Substitutions in a nanobody against CbiX

The target, cobalamin biosynthesis protein CbiX from Planctomycetia, has a surface on which acidic and basic side chains are mixed with nonpolar ones. Covering such a surface means stripping water from charged groups, a cost that a binder must repay through close fit and well-placed polar partners. All structures and binding outcomes here are computational estimates, and none has been measured.

Target sequence: MTATNAILLIAHGSRRAEANADLNHLAEQIRQRGRYAIVETAYLELAEPDIETGGVRCVERGASQVTLLPYFLSPGVHVREDLIEARETLSKRFPEVAFRVAEPLGRHPLLIDIVEQRAQECEAVEPAHS

Starting nanobody: QVQLQESGGGLVQAGGSLRLSCAASGTLESNYYAGWYRQAPGKEREFVAAIVGNGSTRYADSVKGRFTISRDNAKNTVYLQMNSLKPEDTAVYYCAVYDLSESRRRVYEYWGQGTQVTVSS

Here is the predicted structure of the unmutated complex.
């Protein structure tokens, strides 16, 4: 049997629909690249689905391995505990599926490039005419 | 509301076969997850086989090649064909269904009461 890897993108959640829509856009872009056919979204609070429901969605779509991926810079202690607890709950429900918790974006080296590029965009302001 | 009823268990000699059925009363979405689990005396419940929403099947290593899970959506019934049975397969077998409603964004979890399978040498 070939392993089928899924990503469950996890954000804090927001009452503002536009903020939650950014995560759905990212999920769609990842799917379109073709490396992960199963990419789902979930939220810690304030939006549906929750992490457990998102994990079940991945399994029902055929995942045999699911990465719970925190899409934020640094989780606090309670958020880290919630992610570990969700992994344990999902693993007990679907012992044939491997669930893993990824590192947050935090210190990823590609963020250095993003920060510098955003700063350089501000620095490229054209001087006024002379 | 969904209720699950297992049937087809019993006593069988080693090398024999049994077919378990798990019939659901009520309405399920067409893409539900169904699984079979078993629990022998003094042991924890363990995974046996599953069929997921897209029709793919999964098996515990101990039953691969001997057990086949299948589903009949028209009858709302999940089957476990068990061939080449061994005394180690003796257990209570449970059916579980996880039904995900996309419109309600909820997971419904259902379990049957179990059916005894006993394999004698």
């Amino acid at each position: 049997m070939t392993a089928t890897n899924a990503i469950l993108l996890i954000a804090h959640g927001s009452r503002r629909a536009e903020a939650n829509a950014d995560l759905n856009h990212l999920a769609e872009q990842i799917r379109q690249r073709g490396r992960y056919a199963i990419v789902e979204t979930a939220y810690l609070e304030l939006a549906e689905p929750d992490i457990e429901t998102g994990g079940v969605r991945c399994v029902e779509r055929g995942a045999s391995q699911v990465t719970l991926l925190p899409y934020f810079l640094s989780p606090g202690v309670h958020v880290r505990e919630d992610l570990i607890e969700a992994r344990e709950t999902l693993s007990k429900r679907f012992p044939e599926v491997a669930f893993r918790v990824a590192e947050p974006l935090g210190r990823h080296p590609l963020l250095i490039d993003i920060v510098e590029q955003r700063a350089q965009e501000c620095e490229a302001v054209e001087p006024a005419h002379s | 509301q969904v209720q699950l009823q297992e049937s087809g268990g019993g006593l069988v000699q080693a090398g024999g076969s049994l077919r378990l059925s798990c019939a659901a009363s009520g309405t399920l979405e067409s893409n539900y997850y169904a699984g079979w689990y078993r629990q022998a005396p003094g042991k924890e419940r363990e995974f046996v086989a599953a069929i997921v929403g897209n029709g793919s099947t999964r098996y515990a290593d101990s039953v691969k090649g001997r057990f086949t899970i299948s589903r009949d959506n028209a009858k709302n019934t999940v089957y476990l064909q068990m061939n080449s049975l061994k005394p180690e397969d003796t257990a209570v077998y449970y059916c579980a269904v996880y039904d995900l409603s996309e419109s309600r964004r909820r997971v419904y979890e259902y379990w049957g009461q179990g059916t005894q399978v006993t394999v004698s040498s």

Numbering runs sequentially along each chain and follows no antibody scheme. Each mutant is made from, and compared with, the best design so far, called the template. Target residues are marked as such, and all others belong to the nanobody.

Mutant 1. V52F+G53R changes adjacent CDR2 residues, whose contacts are unknown because the starting design cannot be placed reliably on the target. Consider this pair, which is predicted to worsen binding. The mutant has no dependable placement either, so contacts cannot explain the difference. The starting design remains the template.

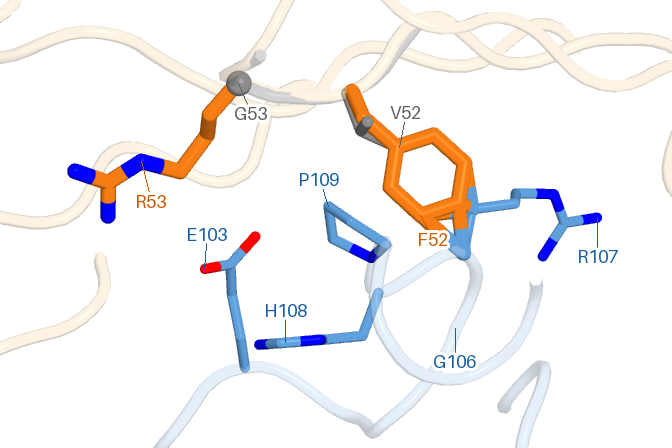
V52F+G53R near target residues E103, R107 and H108, with the old binder laid onto the new pose, old side chains in gray, new ones in orange and target residues in blue. Only one of the repeated predictions is pictured each time, with dashes for its possible hydrogen bonds; some don't hold up in repeat predictions, and the text doesn't count them.

Mutant 2. N31S shortens a polar CDR1 side chain, again with no known contacts. The predicted outcome is a gain in binding. The nanobody now takes a defined position, with S31 hydrogen-bonded to target E60 on a helix. The small hydroxyl side chain may fit beside that carboxylate better than the amide does. This mutant becomes the template.

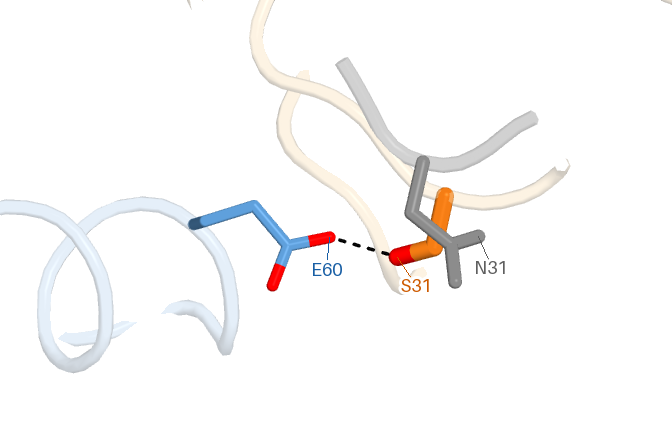
N31S beside target E60.

Mutant 3. S31D+Y98L+R105S+R106K alters the serine bonded to target E60 and three CDR3 residues. Y98 rests against target R93 and F94, R105 lies along target E48, and R106 grazes target T53. The set renders the binder far less potent in the prediction, and the template stays. No reliable complex emerges. An aspartate facing a glutamate and the loss of the aromatic ring are both plausible causes, but cannot be separated.

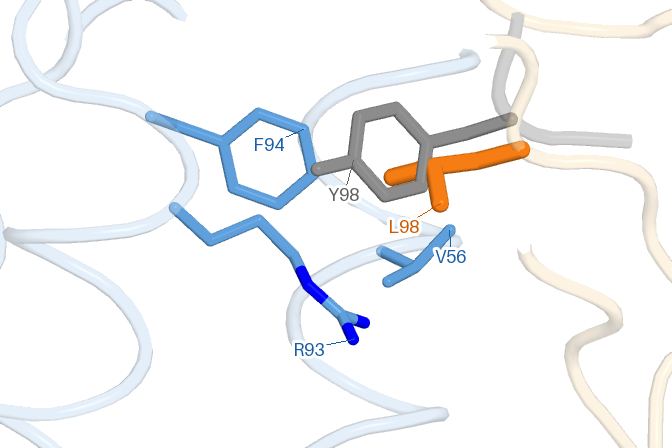
Y98L with target V56, R93 and F94.

Mutant 4. Y33F+Y98F+L100F+R106K touches both CDR1 and CDR3. Y33 sits against target V59 and F94 and hydrogen-bonds to target E96. Y98 meets target R93 and F94, L100 meets target R57, and R106 brushes target T53. The computed verdict is strongly unfavorable, and the set is dropped. The binding mode becomes uncertain. Both tyrosine positions keep their rings, so missing hydroxyls or extra bulk at 100 may be responsible.

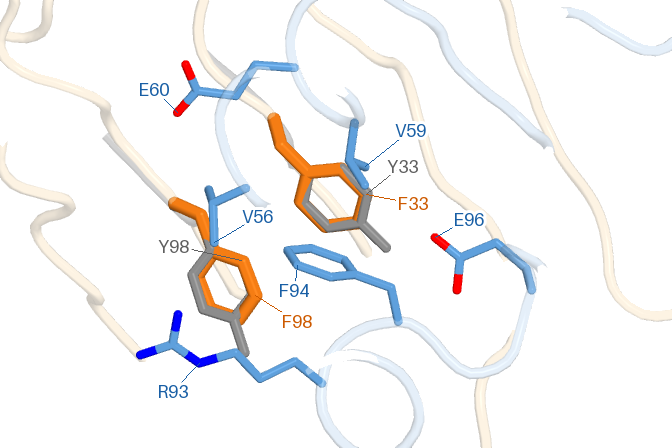
Y33F+Y98F among target V56, V59, E60, R93, F94 and E96.

Mutant 5. Y33K+T57K+R58Y+Y98S replaces the two tyrosines flanking target F94, along with two CDR2 residues. T57 only skims target M1, whereas R58 lies against target M1, S64 and E96 and hydrogen-bonds to the backbone of target G62 and A63. This mutant is predicted to be sharply affinity-lowering and is discarded. It has no trustworthy placement, probably because several well-connected side chains go at once.

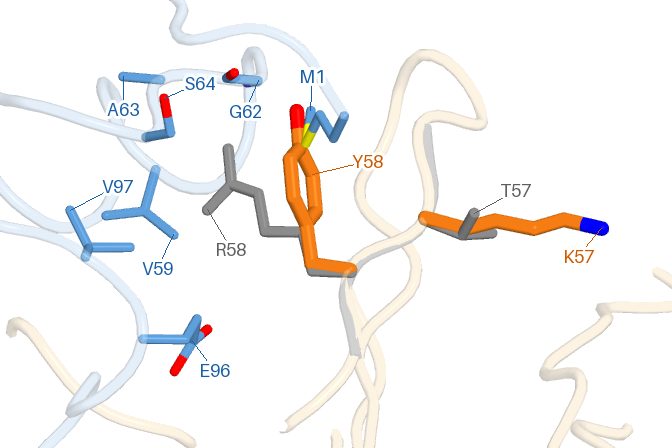
R58Y+T57K laid onto the earlier design's pose, near target M1, G62, A63, S64 and E96.

Mutant 6. Y33H+E109G exchanges the tyrosine touching target V59, F94 and E96, and removes a CDR3 glutamate in marginal contact with target R93. According to the prediction, the pair makes the binder much worse at holding the target, so the template stands. The complex is no longer well defined. Histidine may be too short to span the nonpolar patch and reach target E96, though glycine could also loosen CDR3.

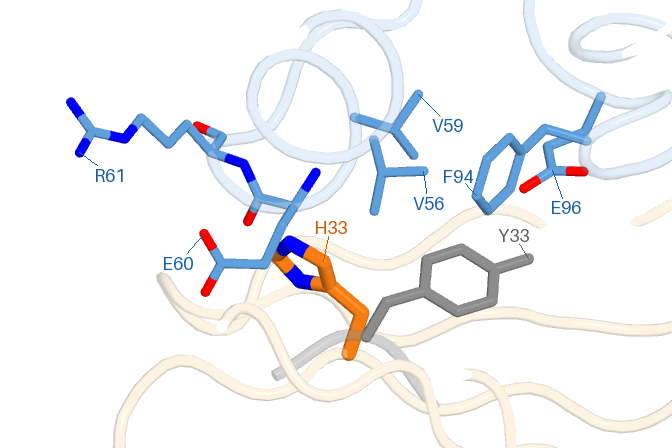
Y33H laid onto the earlier design's pose, near target V59, E60, F94 and E96.

Mutant 7. Y98N alone replaces the ring lying against target R93 and F94 with a small amide. Consider this single substitution, which is expected to worsen binding greatly. The nanobody loses its defined position, and here the loss traces to one residue. A broad aromatic face probably covers the phenylalanine and the arginine's carbon chain in a way asparagine cannot. Y98 is kept.

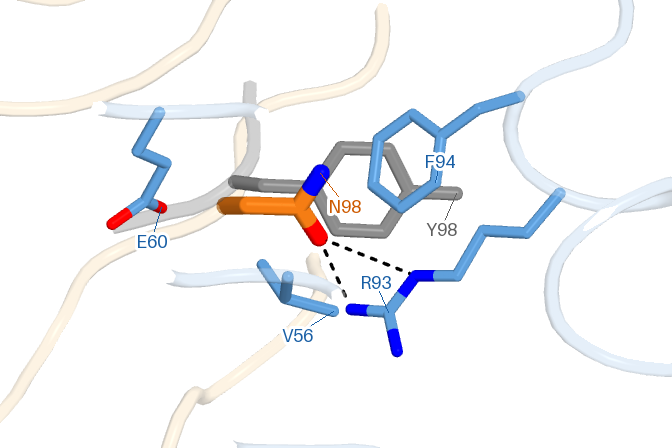
Y98N with target V56, E60, R93 and F94.

Mutant 8. S31R+Y33I+S56Y+V107D spans all three CDRs. S31 bonds to target E60, Y33 contacts target V59, F94 and E96, S56 has no lasting partner, and V107 touches target V56. The modelled outcome is a large loss of binding, and nothing is carried forward. No convincing arrangement is found. Likely liabilities are a carboxylate placed against the target's valine and an isoleucine unable to hydrogen-bond to target E96.

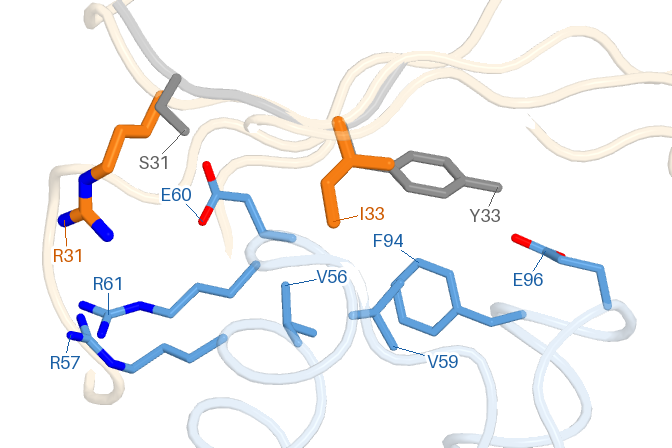
Y33I+S31R laid onto the earlier design's pose, near target R57, V59, E60, F94 and E96.

Mutant 9. R106K+V107F changes two CDR3 neighbors, an arginine that grazes target T53 and a valine that touches only target V56. The pair renders the binder far more potent in the prediction. K106 forms a salt bridge with target E48, F107 lies against target E52, T53, V56 and R93, and L100 now reaches target V56 too. The ring seems to fill space that valine leaves open, while the lysine pairs a nearby charge. Neither earns the credit alone, and both enter the template.

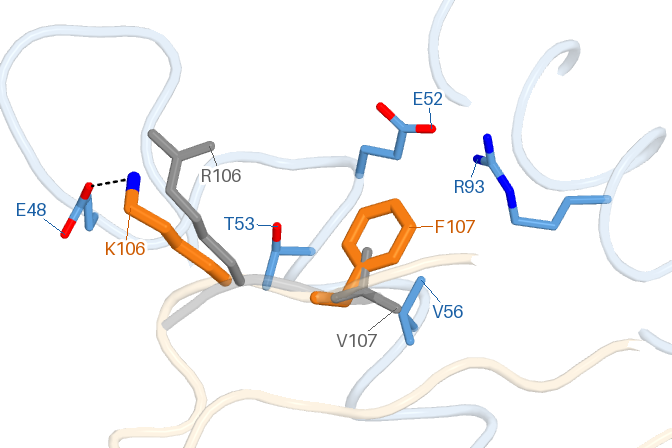
V107F+R106K with target E48, E52, T53, V56 and R93.

Mutant 10. Y98N+R105T replaces Y98, which now hydrogen-bonds to target R93 besides resting on it and on target F94, and R105, which is salt-bridged to target E48. The computed verdict is unfavorable, and the template is unchanged. N98 retains only target F94, while T105 touches target E48 without pairing its charge. Both losses could contribute. The complex stays defined, unlike in mutant 7, perhaps because the contacts added in mutant 9 support it.

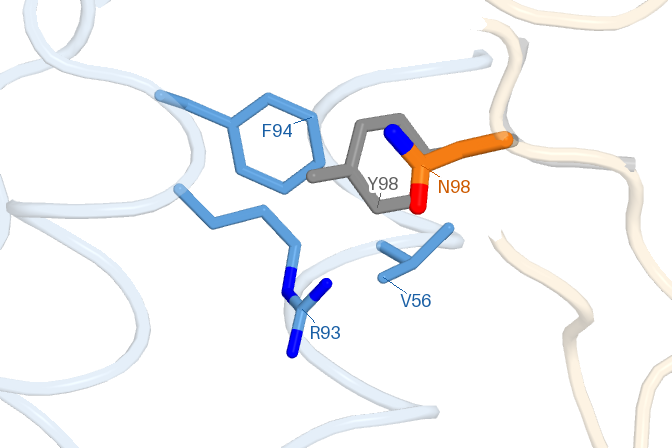
Y98N beside target V56, R93 and F94.

Mutant 11. G53K adds a long basic side chain to a CDR2 glycine whose backbone hydrogen-bonds to that of target E60. This mutant is predicted to be strongly affinity-lowering and is set aside. K53 keeps the backbone bond and also leans on target E60, so the contacts do not explain the loss. Long side chains may be awkward here, which would also fit G53R in mutant 1.

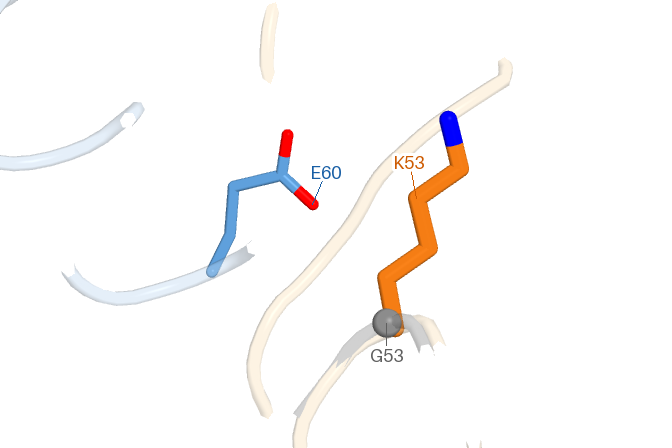
G53K next to target E60.

Mutant 12. V52T+G53S+E102K+S103T alters V52, which rests on target E60, and G53, with its backbone bond to the same residue. E102 and S103 in CDR3 have no persistent partners. According to the prediction, the set makes the binder better at holding the target. T52 keeps the contact with target E60 and S53 hydrogen-bonds to it, while K102 and T103 remain unengaged. Y33 now also touches target E60, and S31 loses its bond there. Framework Y37 trades a bond to the backbone of target R93 for contact and a hydrogen bond with target E96. Small hydroxyl side chains plausibly suit the glutamate, though no substitution is isolated. All four join the template.

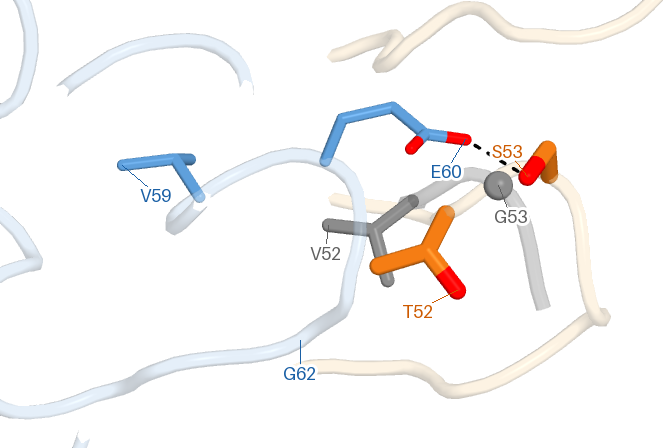
V52T+G53S with target V59, E60 and G62.

Mutant 13. L100H replaces the CDR3 leucine nestled against target V56, R57 and E60. Consider this substitution, which is computed to worsen binding severely. The nanobody can no longer be placed with confidence. Leucine probably suits the valine and the carbon chains of the two charged residues better than a flat, polar imidazole. Mutant 4, with phenylalanine here, is consistent with a poor fit for rings. L100 stays.

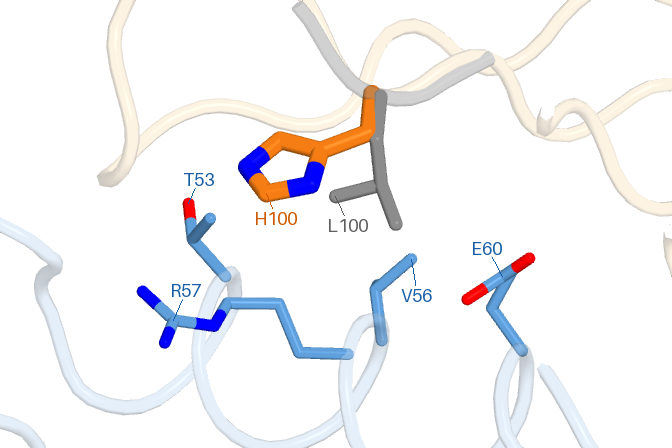
L100H laid onto the earlier design's pose, near target T53, V56, R57 and E60.

Mutant 14. Y98L+F107V makes two aromatic residues aliphatic. Y98 covers target R93 and F94, and F107 covers target E52, T53, V56 and R93. The predicted outcome is a large loss of binding, so both rings are retained. The mutant has no dependable binding mode. The smaller side chains are still nonpolar, which suggests that size and shape matter here as well as hydrophobicity.

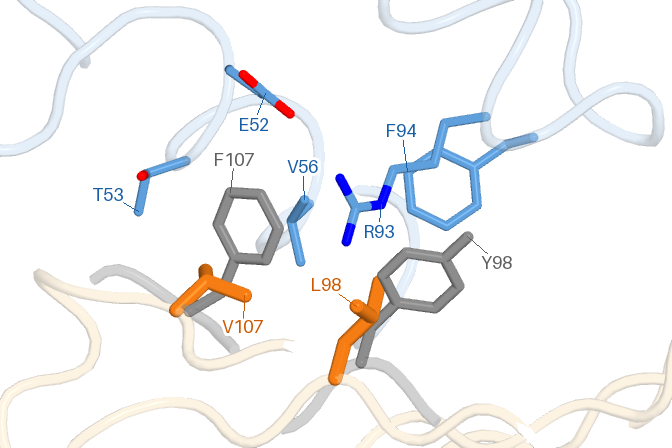
F107V+Y98L with target E52, T53, V56, R93 and F94.

Mutant 15. Y33R+R58Y+Y98V+E109A replaces four interface residues. Y33 contacts target V59, E60, F94 and E96, and R58 contacts target M1, S64, E96 and the A63 backbone. Y98 lies on target R93 and F94, and E109 is now salt-bridged to target R93. The set renders the binder far less potent in the prediction and is dropped. Its placement is unresolved, and so many interactions are disturbed that no single cause stands out.

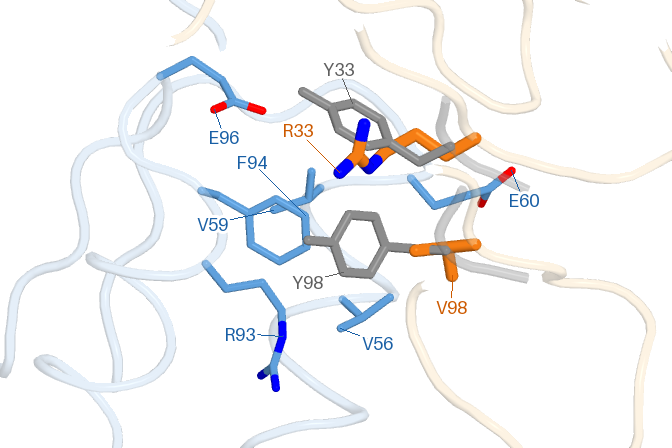
Y33R+Y98V laid onto the earlier design's pose, near target V59, E60, R93, F94 and E96.

Mutant 16. S31D+A34V+Y98L+R104S changes S31, now only brushing target E60, A34, which has no regular partner, and Y98, on target R93 and F94. R104 is salt-bridged to target E60 and makes both packing contact and a backbone hydrogen bond with target R57, despite the nearby positive charges of target R57 and R61. The computed verdict is strongly unfavorable, and the template holds. D31 pairs with target R57 but sits near the like charge of target E60. V34 stays unengaged, L98 keeps both neighbors, and S104 merely grazes target E48. Y37 loses target P95 and E96. The new salt bridge apparently cannot offset these losses.

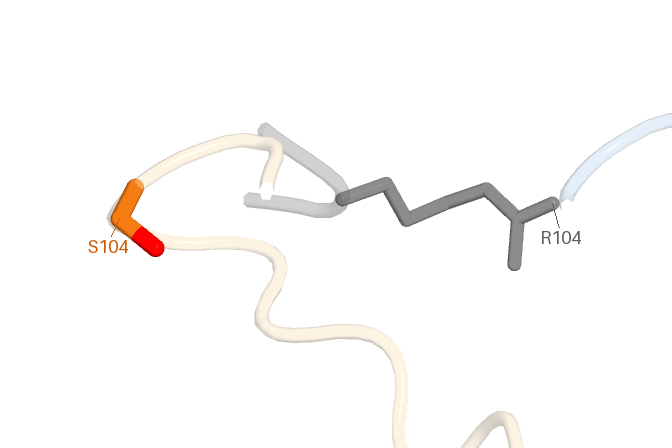
R104S with the old binder laid onto the new pose and no target residue close enough to be drawn.

Mutant 17. Y98L+E109Q changes the tyrosine on target R93 and F94 and the glutamate salt-bridged to target R93. This mutant is predicted to be strongly affinity-lowering and is not kept. L98 still touches both residues, Q109 offers target R93 only a neutral hydrogen bond, and Y37 again loses target P95 and E96. Since mutant 16 shares Y98L and that loss, leucine may shift how the nanobody sits, although the missing charge could matter too.

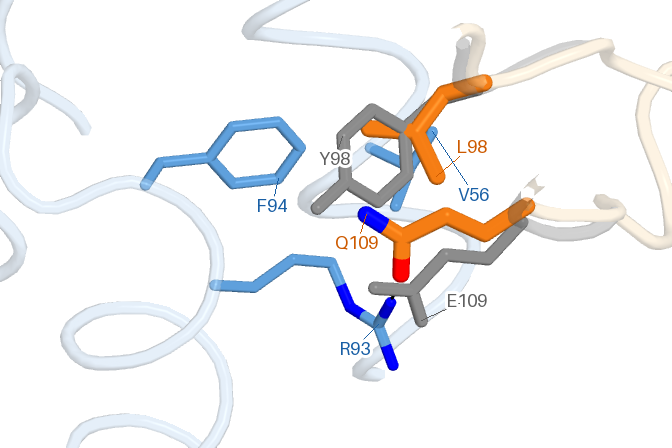
Y98L+E109Q with target V56, R93 and F94.

The best design is mutant 12, which carries N31S+V52T+G53S+E102K+S103T+R106K+V107F. It has a confidently modelled interface and is predicted to bind far better than the starting nanobody.

Final sequence: QVQLQESGGGLVQAGGSLRLSCAASGTLESSYYAGWYRQAPGKEREFVAAITSNGSTRYADSVKGRFTISRDNAKNTVYLQMNSLKPEDTAVYYCAVYDLSKTRRKFYEYWGQGTQVTVSS

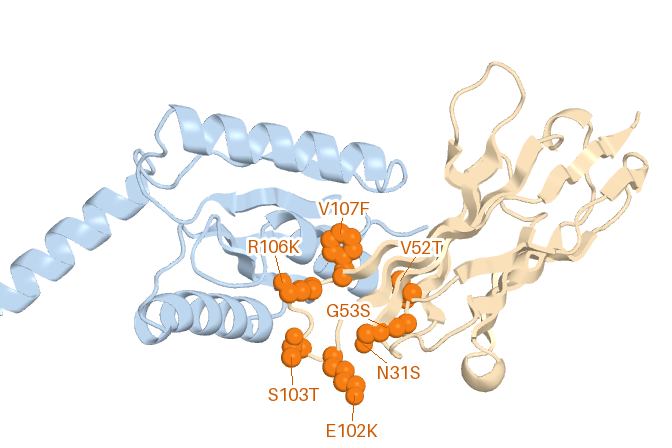
The whole final complex, with the target in pale blue, the binder in pale orange and the side chains that differ from the start as orange spheres.

For this target, the predictions favor aromatic and aliphatic cover over target V56, V59 and F94, surrounded by polar partners. Y98 lies on target R93 and F94, and L100 on target V56, R57 and E60, and each is supported by a single-substitution mutant. Evidence from combined substitutions favors phenylalanine at 107, against target E52, T53, V56 and R93, and tyrosine at 33, which covers target V59 and F94 while hydrogen-bonding to target E96.

Around this core, the models favor small hydroxyl side chains at 31, 52 and 53, near target E60. They place R104 opposite target E60, R105 and K106 by target E48, and E109 opposite target R93. R58 holds the target loop at A63 and S64, and joins framework Y37 and F47 around target E96, although these residues are not tested individually.

The predictions argue against shrinking the aromatic side chains, putting histidine at 100 or adding a long basic side chain at 53. With less certainty, they also disfavor acidic residues at 31 or 107 and the removal of charges that pair with the target.